A phenylalanine on one of the target's helices lies where the starting binder's first and third helices both reach it, surrounded by mostly nonpolar side chains. The target is a winged helix-turn-helix transcriptional regulator from Chloroflexota, possibly a single domain of it, and its partner is an 85-residue minibinder. Every structure and binding outcome here is a computed prediction, not a measurement.

Target sequence: MRIDIMGFMMIDAQTLQFAKAIADDTRQQIMTHLCCVWLSVSEIVEKLDGRVNQPTVSHHLKKLEEVDLVQVRQEGRSRLYTLNQERVTVCCGRLLVQFAPDYVSNVVPLSQIAPVK

Starting binder: SGEEALIVLIIKLLKILFKRAFNALKDGREEEPIEALEEAKRAVKNNPGLSKESRELIIALISALIFAIKLIAKAYRRRRERDSS

Folding the sequences together gives this model.
Amino acid sequence: MRIDIMGFMMIDAQTLQFAKAIADDTRQQIMTHLCCVWLSVSEIVEKLDGRVNQPTVSHHLKKLEEVDLVQVRQEGRSRLYTLNQERVTVCCGRLLVQFAPDYVSNVVPLSQIAPVK
Amino acid sequence: SGEEALIVLIIKLLKILFKRAFNALKDGREEEPIEALEEAKRAVKNNPGLSKESRELIIALISALIFAIKLIAKAYRRRRERDSS
Repeated sequence: MRIDIMGFMMIDAQTLQFAKAIADDTRQQIMTHLCCVWLSVSEIVEKLDGRVNQPTVSHHLKKLEEVDLVQVRQEGRSRLYTLNQERVTVCCGRLLVQFAPDYVSNVVPLSQIAPVK
Repeated sequence: SGEEALIVLIIKLLKILFKRAFNALKDGREEEPIEALEEAKRAVKNNPGLSKESRELIIALISALIFAIKLIAKAYRRRRERDSS
């Protein structure tokens, strides 16, 4: 462990992994649309008004799945995706511990801040 | 090294900005702290003292902080709506 090295070594690897996974504006928009609903790739493409094609949406979903930020379910011949709200809450909490530890106890669970459908 | 020292300073500045952002969110102000972090992201993109790899990592961290602020702001708006009804 390299805890005495300056720079990025003061930020844990899981926090950096999370940051890299959500650093793309399109991936954040996908995550917003997946809050509290299960959608197929084609439905996500529709939510983005066709601005992002289906292979690109699938690529972003794969990246999110690799870090457990989305859940996947097979329904018939379609794969459905939803936001892994528990994982997002944990990752955001980890950010708070590192950047604003005095306020960690004030964070509500993500499920309480998701908008009503 | 000079780059390592610069990275440490930037992270300390991000901690200050994020703490200020959290205080602003308690007062119902979210646009100001988001814009401050967006300005920091632009400044990092243009910083000649950082390697490409370091710039990309710092930009990713700032993006994650902005994302967290948006989620926390949503939580404070929902609490305010319940309290005002």

Each trial alters the parent, meaning the best design so far. Substitutions are always in the binder, and the target's residues are identified as such.

Q: Phe18 rests on target Leu96, Phe99 and Ala100, and Leu65 on target Phe99. Which predicted bin takes Phe18Asp+Leu65Asp: stronger binder, weaker binder, or no change?

A: Weaker binder, so the parent stays. The variant cannot be placed reliably on the target. Burying carboxylates against a nonpolar patch is probably costly, though the two substitutions cannot be judged separately.

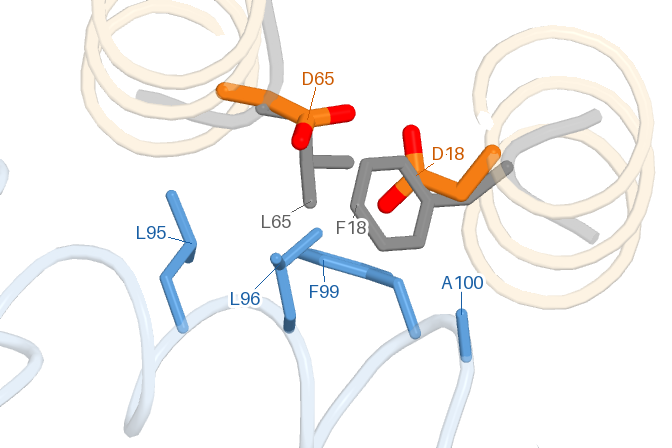
Phe18Asp+Leu65Asp, with old side chains gray, new ones orange, and target Leu95, Leu96, Phe99 and Ala100 blue. Only one of the repeated predictions is pictured each time, with dashes for its possible hydrogen bonds; the discussion ignores those that don't recur across predictions.

Q: Ile58 touches target Phe8, while Ala75 grazes target Val108 and Ile113. May I ask whether Ile58Phe+Ala75Met loosens the predicted hold?

A: No, it is about the same, and the parent stays. Phe58 meets target Ile5, and Met75 target Cys35 and Gln85. The binder shifts, however, and its losses include Lys19's salt bridge to target Asp102, perhaps cancelling the gains.

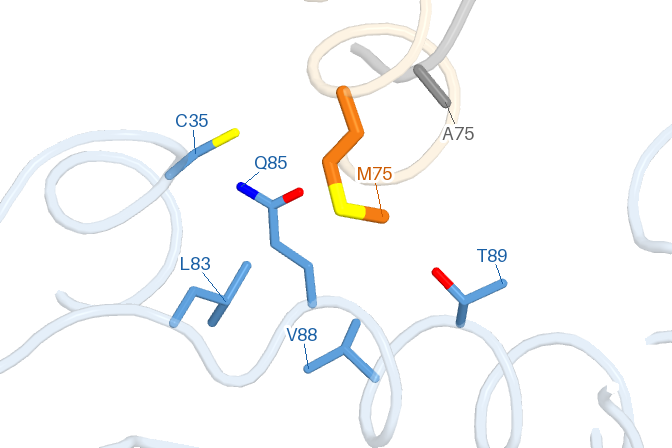
Ala75Met near target Cys35, Leu83 and Gln85, with the old binder laid onto the new pose.

Q: Lys74, in helix 3, lies against target Ile113. Does Lys74Trp raise, lower or preserve predicted binding?

A: It raises it, and Trp74 joins the parent. The tryptophan keeps target Ile113 and adds target Cys35 and Ala114. Its broad ring probably covers this nonpolar surface better than a slender, charged lysine.

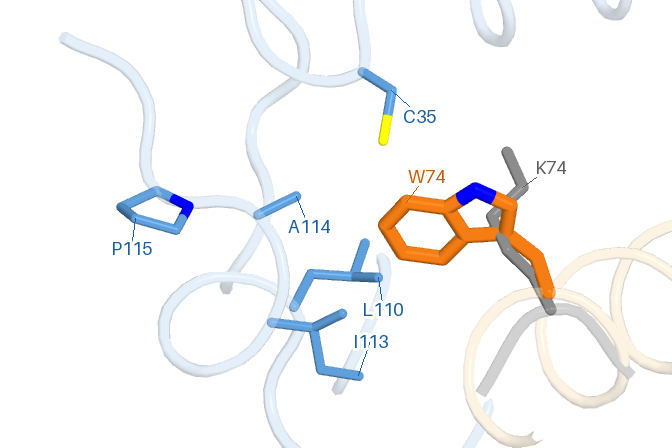
Lys74Trp beside target Cys35, Ile113 and Ala114.

Q: Ser84, near the binder's end, has no lasting contact with the target. Where is Ser84Asn predicted to land relative to the parent?

A: On par, and it is not kept. Asparagine finds no partner either, as suits a polar exchange away from the interface.

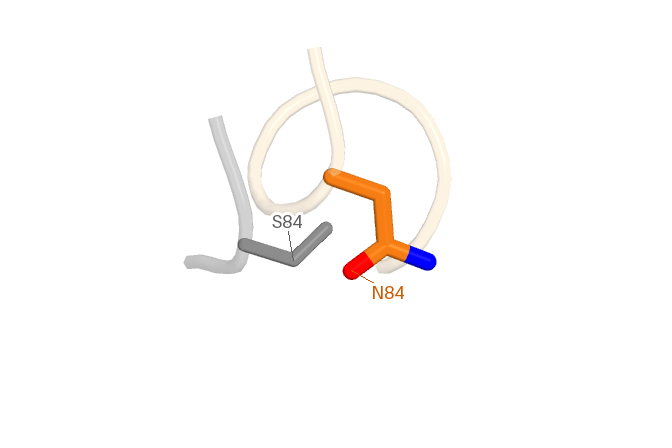
Ser84Asn, with no target residue near enough to draw.

Q: Glu4, in helix 1, touches target Met6, and Leu71, in helix 3, target Leu110. Is Glu4Ala+Leu71Phe modelled as stronger, weaker or unchanged?

A: Stronger, and both substitutions carry forward. Ala4 only skims the target, whereas Phe71 settles among target Leu83, Val88 and Cys92, and neighboring Phe67 and Ala68 gain contacts there too. A ring filling that hydrophobic patch is a plausible cause, but neither substitution is tested alone.

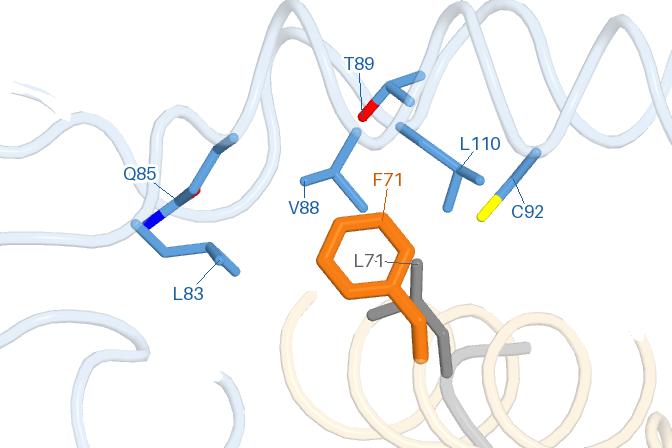
Leu71Phe with target Leu83, Val88, Cys92 and Leu110.

Q: Glu3 has no regular target partner, and Arg78 only brushes target Cys36, Ile113 and Ala114. Would you say Glu3Ala+Arg78Ser reduces the computed hold?

A: No, it is essentially unaffected, and the parent stands. Ala3 grazes target Asp4, and Ser78 makes no stable contact. Neither original charge seems to contribute much in this parent.

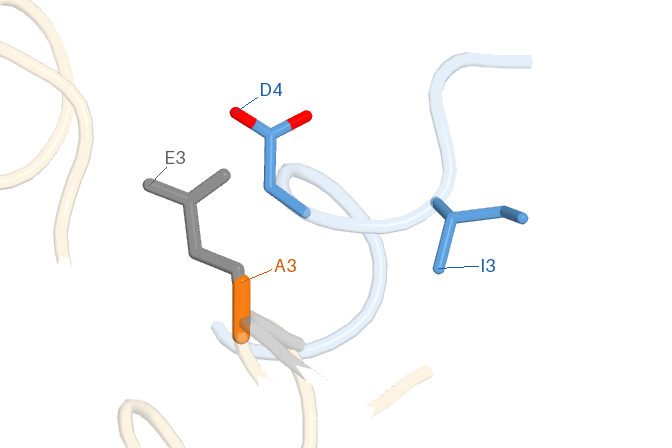
Glu3Ala near target Ile3 and Asp4.

Q: Phe18, in helix 1, still covers target Leu96, Phe99 and Ala100. Is Phe18Leu expected to raise, lower or preserve binding?

A: To preserve it, and the parent keeps Phe18. Leucine retains target Phe99 as the binder moves. Asn23 loses its hydrogen bond to target Tyr103, while Glu53 gains a salt bridge to target Arg2. A smaller nonpolar residue seems adequate, perhaps helped by the rearrangement.

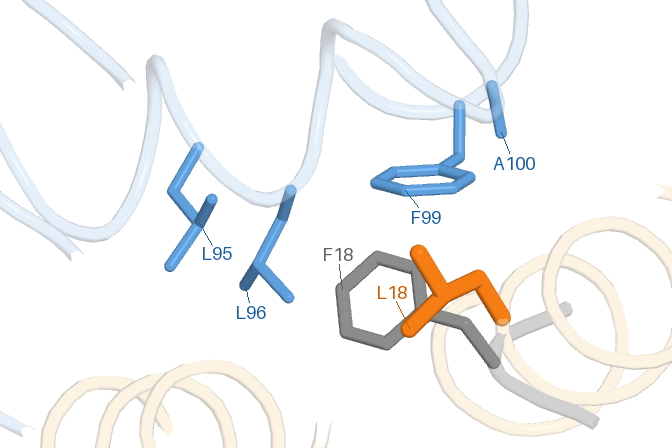
Phe18Leu with target Leu95, Leu96, Phe99 and Ala100.

Q: In helix 3, Phe67 nestles among target Phe18, Ile22, Gln28, Met31 and Val88, and Ala68 meets target Cys92. Where does the prediction place Phe67Met+Ala68Val against the parent?

A: Far below it, and the pair is dropped. Met67 keeps only target Ile22, while Val68 stays on target Cys92. Losing the ring probably leaves a pocket underfilled, although branched valine may also fit poorly in this helix.

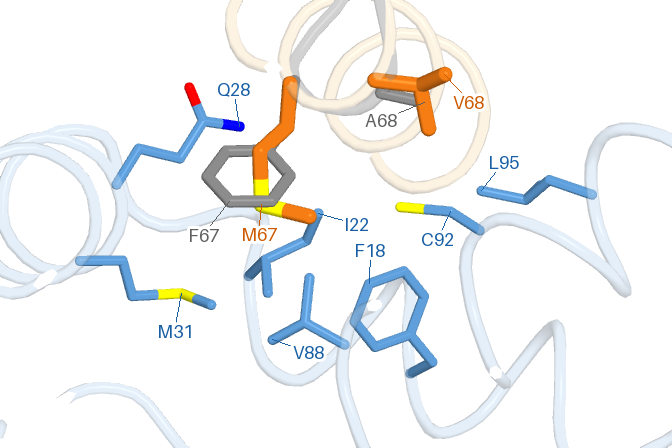
Phe67Met+Ala68Val amid target Ile22, Gln28, Met31, Val88 and Cys92.

Q: Ala60 touches target Ala19, Phe67 occupies that same pocket, and Ile69 has no consistent target contact. How would you sort Ala60Thr+Phe67Trp+Ile69Phe: predicted stronger, weaker or unchanged?

A: Stronger, and all three enter the parent. In a shifted pose, Thr60 meets target Lys20 and Ala23, and Phe69 brushes target Leu96. Trp67 fills the pocket and hydrogen bonds to target Thr32 and the backbone of target Gln28. An indole offers both bulk and a donor, which plausibly suits a greasy pocket with a polar rim, but its share of the gain is not isolated.

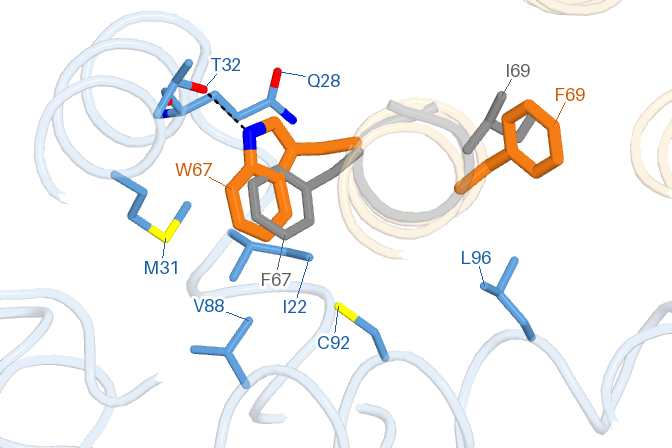
Phe67Trp+Ile69Phe with target Gln28, Met31, Thr32, Cys92 and Leu96.

Q: Glu39, in helix 2, is off the interface, while Ala68 sits on target Cys92 and Leu96. If I may ask, does Glu39Asp+Ala68Ser weaken the modelled grip?

A: No, it stays much the same, and neither is adopted. Asp39 remains uninvolved, and Ser68 keeps alanine's partners, probably because it is small enough for the same space.

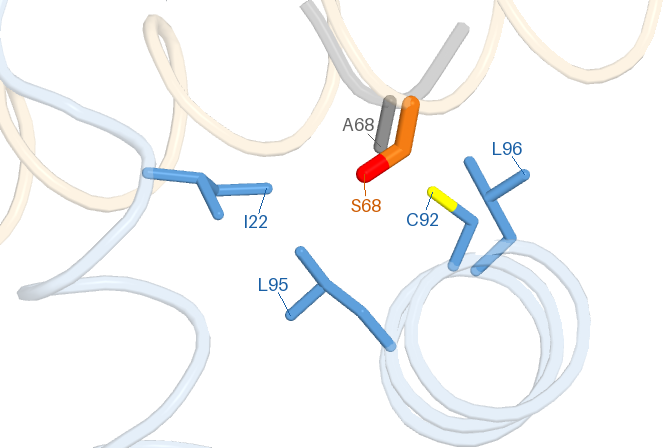
Ala68Ser beside target Cys92, Leu95 and Leu96.

Q: Leu65 contacts target Leu95, Leu96 and Phe99, Ala68 target Cys92 and Leu96, and Phe69 just reaches target Leu96. Does Leu65Tyr+Ala68Val+Phe69Tyr raise, lower or preserve computed binding?

A: It lowers it, so the parent stays. Tyr65 keeps leucine's partners and adds hydrogen bonds to the backbone of target Leu95 and Phe99. Val68 keeps its contacts, and Tyr69 has no steady one. Over in helix 1, Phe18, Lys19 and Phe22 each lose some packing, suggesting that added bulk on one helix unsettles the other.

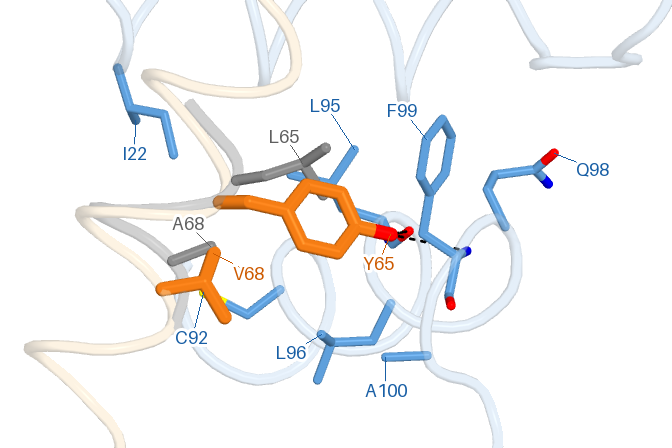
Leu65Tyr+Ala68Val with target Cys92, Leu95, Leu96 and Phe99.

Q: Ile72, in helix 3, leans on target Cys92, Leu96 and Val108. Where does Ile72Leu fall in predicted binding, compared with the parent?

A: Level with it, and Ile72 remains. Leucine trades target Val108 for target Thr89 and keeps the rest. The two isomers appear to cover this surface about equally well.

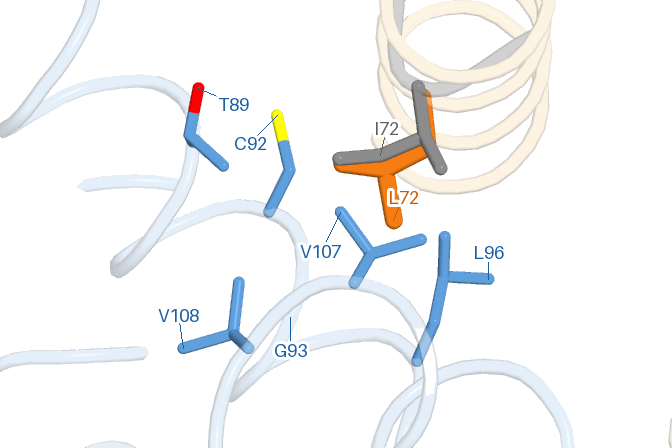
Ile72Leu among target Thr89, Cys92, Leu96 and Val108.

Q: Lys15 lies on target Phe99, Leu61 on target Ile11, and Leu65 on target Leu95, Leu96 and Phe99. Which prediction fits Lys15Arg+Leu61Ala+Leu65Val: stronger, weaker or no change?

A: Much weaker, and the set is discarded. Arg15 moves to target Pro101, Ala61 touches target Phe99, and Val65 loses target Leu96. Helix 1 also gives up contacts with target Phe8 and Met9. Shortening both leucines probably hollows out the interface, though arginine may share the blame.

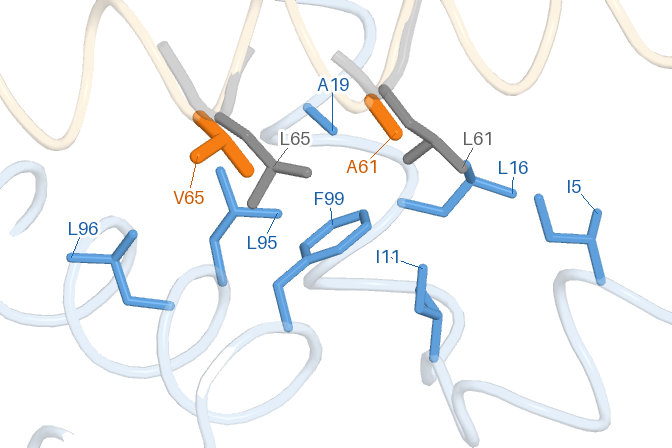
Leu61Ala+Leu65Val with target Ile11, Leu95, Leu96 and Phe99.

Q: Lys19 rests against target Tyr103, Leu25 grazes target Val107, and Leu61 meets target Ile11. Do you suppose Lys19Met+Leu25Met+Leu61Lys reduces the predicted hold?

A: Yes, it does, and the parent is retained. Met19 makes only glancing contact, and Met25 none that lasts. Lys61 lies against target Phe8 and Ile11 and hydrogen bonds to the former's backbone. That bond may not repay the cost of a charge in nonpolar surroundings, but the methionines could matter too.

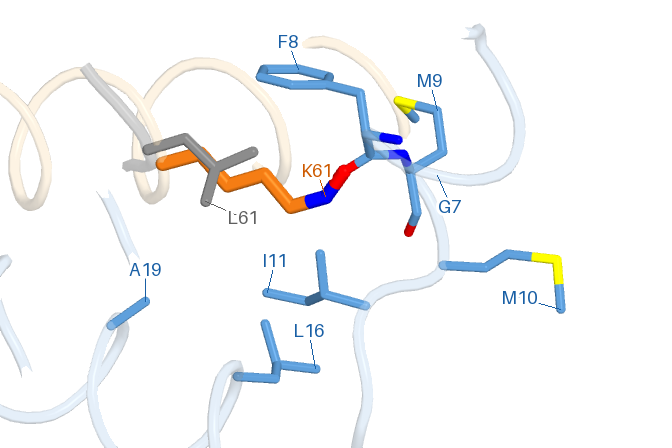
Leu61Lys near target Phe8, Met9 and Ile11.

Q: Early in helix 1, Ala4 skims target Ile3 and Phe8, and Ile7 sits on target Phe8. Does Ala4Leu+Ile7Leu raise, lower or preserve modelled binding?

A: It preserves it, leaving the parent unchanged. Leu4 settles on target Ile3 and Phe8, while Leu7 turns to target Ile3 and Ile5. This edge seems to accept different nonpolar arrangements without much preference.

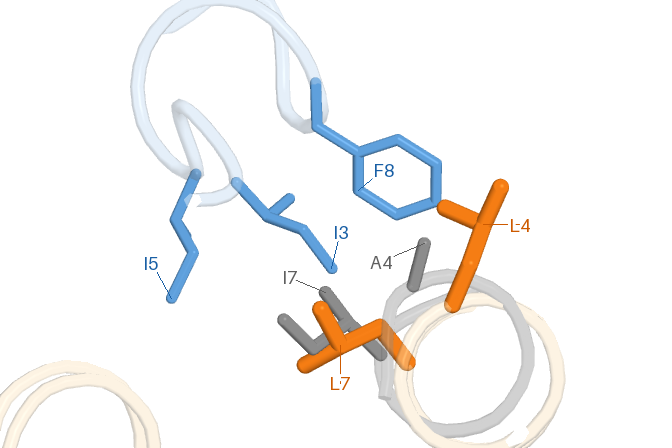
Ala4Leu+Ile7Leu beside target Ile3, Ile5 and Phe8.

Q: Leu25, late in helix 1, has only a light touch on target Val107. Where is Leu25Pro expected to land relative to the parent?

A: Below it, so Leu25 stays. Pro25 has no stable target contact, and Lys19 loses target Tyr103. Proline lacks the backbone hydrogen that a helix uses for bonding, so it probably distorts this stretch.

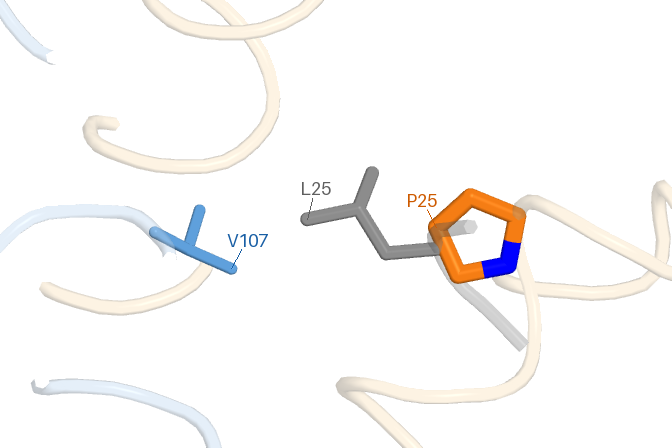
Leu25Pro near target Val107.

Q: Thr60, in helix 3, faces target Lys20 and Ala23. Does Thr60Tyr belong with the stronger, weaker or unchanged predicted binders?

A: The weaker, and Thr60 is kept. Tyrosine adds target Ala19, but the binder shifts, parting Val8 from target Phe8, Ile11 from target Met9, and Lys19 from target Tyr103. New contacts form along helix 1, yet the ring seems too bulky for the parent's fit.

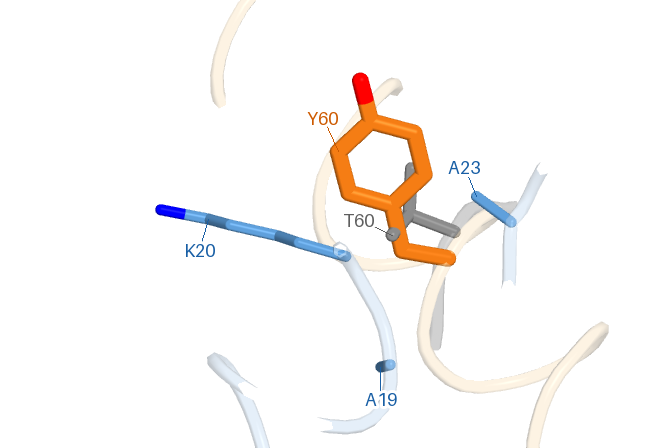
Thr60Tyr against target Ala19, Lys20 and Ala23.

Q: Gly2 has no settled target contact, and Phe18 now rests on target Leu96 alone. Might I ask whether Gly2Pro+Phe18Leu loosens the computed hold?

A: No, it becomes firmer, and both carry forward. Leu18 reaches target Leu96, Phe99 and Ala100, while Pro2 stays off the interface. Phe18Leu alone makes no clear difference in an earlier parent, so leucine may suit the present pose better, or proline may steady the helix's start, where its missing hydrogen costs little. The contacts cannot settle which.

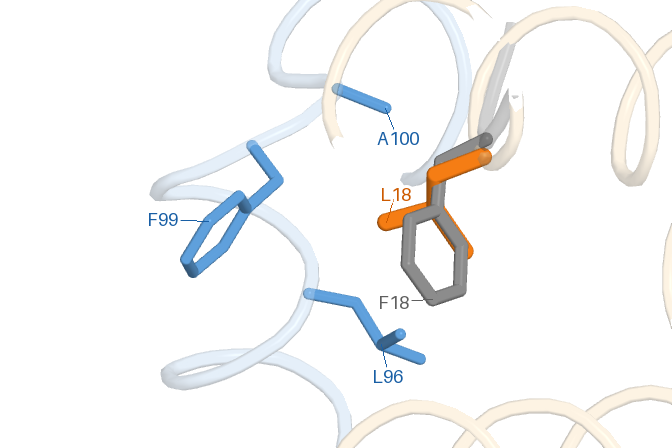
Phe18Leu beside target Leu96, Phe99 and Ala100.

Q: Ile58, in helix 3, now lacks a regular target partner. Does Ile58Leu raise, lower or preserve predicted binding?

A: It preserves it, and the parent stands. Leu58 reaches target Met6, but this contact apparently adds little.

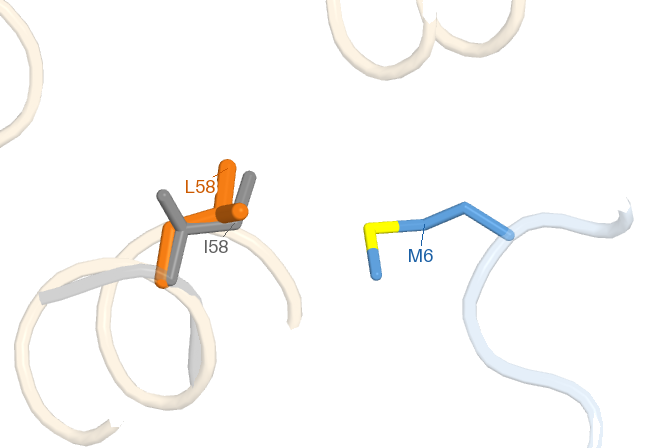
Ile58Leu near target Met6.

The best design overall carries Gly2Pro+Glu4Ala+Phe18Leu+Ala60Thr+Phe67Trp+Ile69Phe+Leu71Phe+Lys74Trp. It is predicted to bind far better than the starting binder, and its interface is modelled with confidence.

Final binder: SPEAALIVLIIKLLKILLKRAFNALKDGREEEPIEALEEAKRAVKNNPGLSKESRELIITLISALIWAFKFIAWAYRRRRERDSS

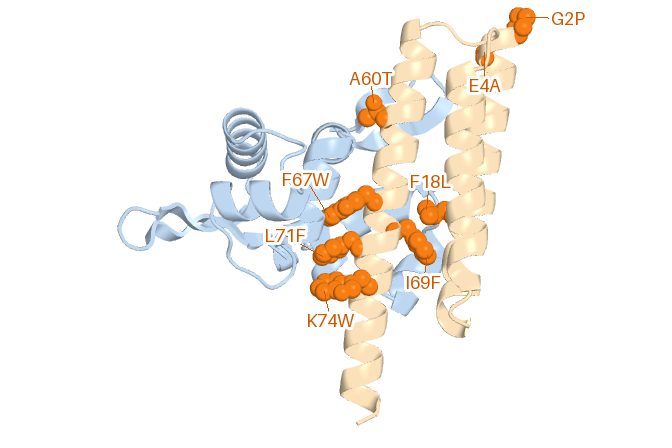
The whole final complex, with the target pale blue, the binder pale orange, and side chains that differ from the start as orange spheres.

What, then, does this target want? The predictions favor a broad nonpolar face built from helices 1 and 3, with large aromatics along helix 3. Trp67 fills the pocket by target Met31 and Val88 and hydrogen bonds to target Thr32, Phe71 covers target Leu83 and Val88, and Trp74 lies over target Cys35 and Cys36. Of these, only Trp74 shows its benefit in isolation.

Around target Leu96 and Phe99, the predictions favor leucine at binder position 65, leucine or phenylalanine at 18, and isoleucine or leucine at 72, with Phe22 extending the face to target Tyr103. They also favor keeping Leu61, and compact residues where the helices appear to approach closely: threonine at 60, and alanine or serine at 68.

They disfavor tyrosine at 60 and proline at 25. On the less direct evidence of combined substitutions, they also argue against aspartate at 18 and 65, lysine at 61, shortening Leu61 and Leu65, crowding 65 and 68, and removing the ring at 67, even when such a variant gains a contact or a hydrogen bond along the way.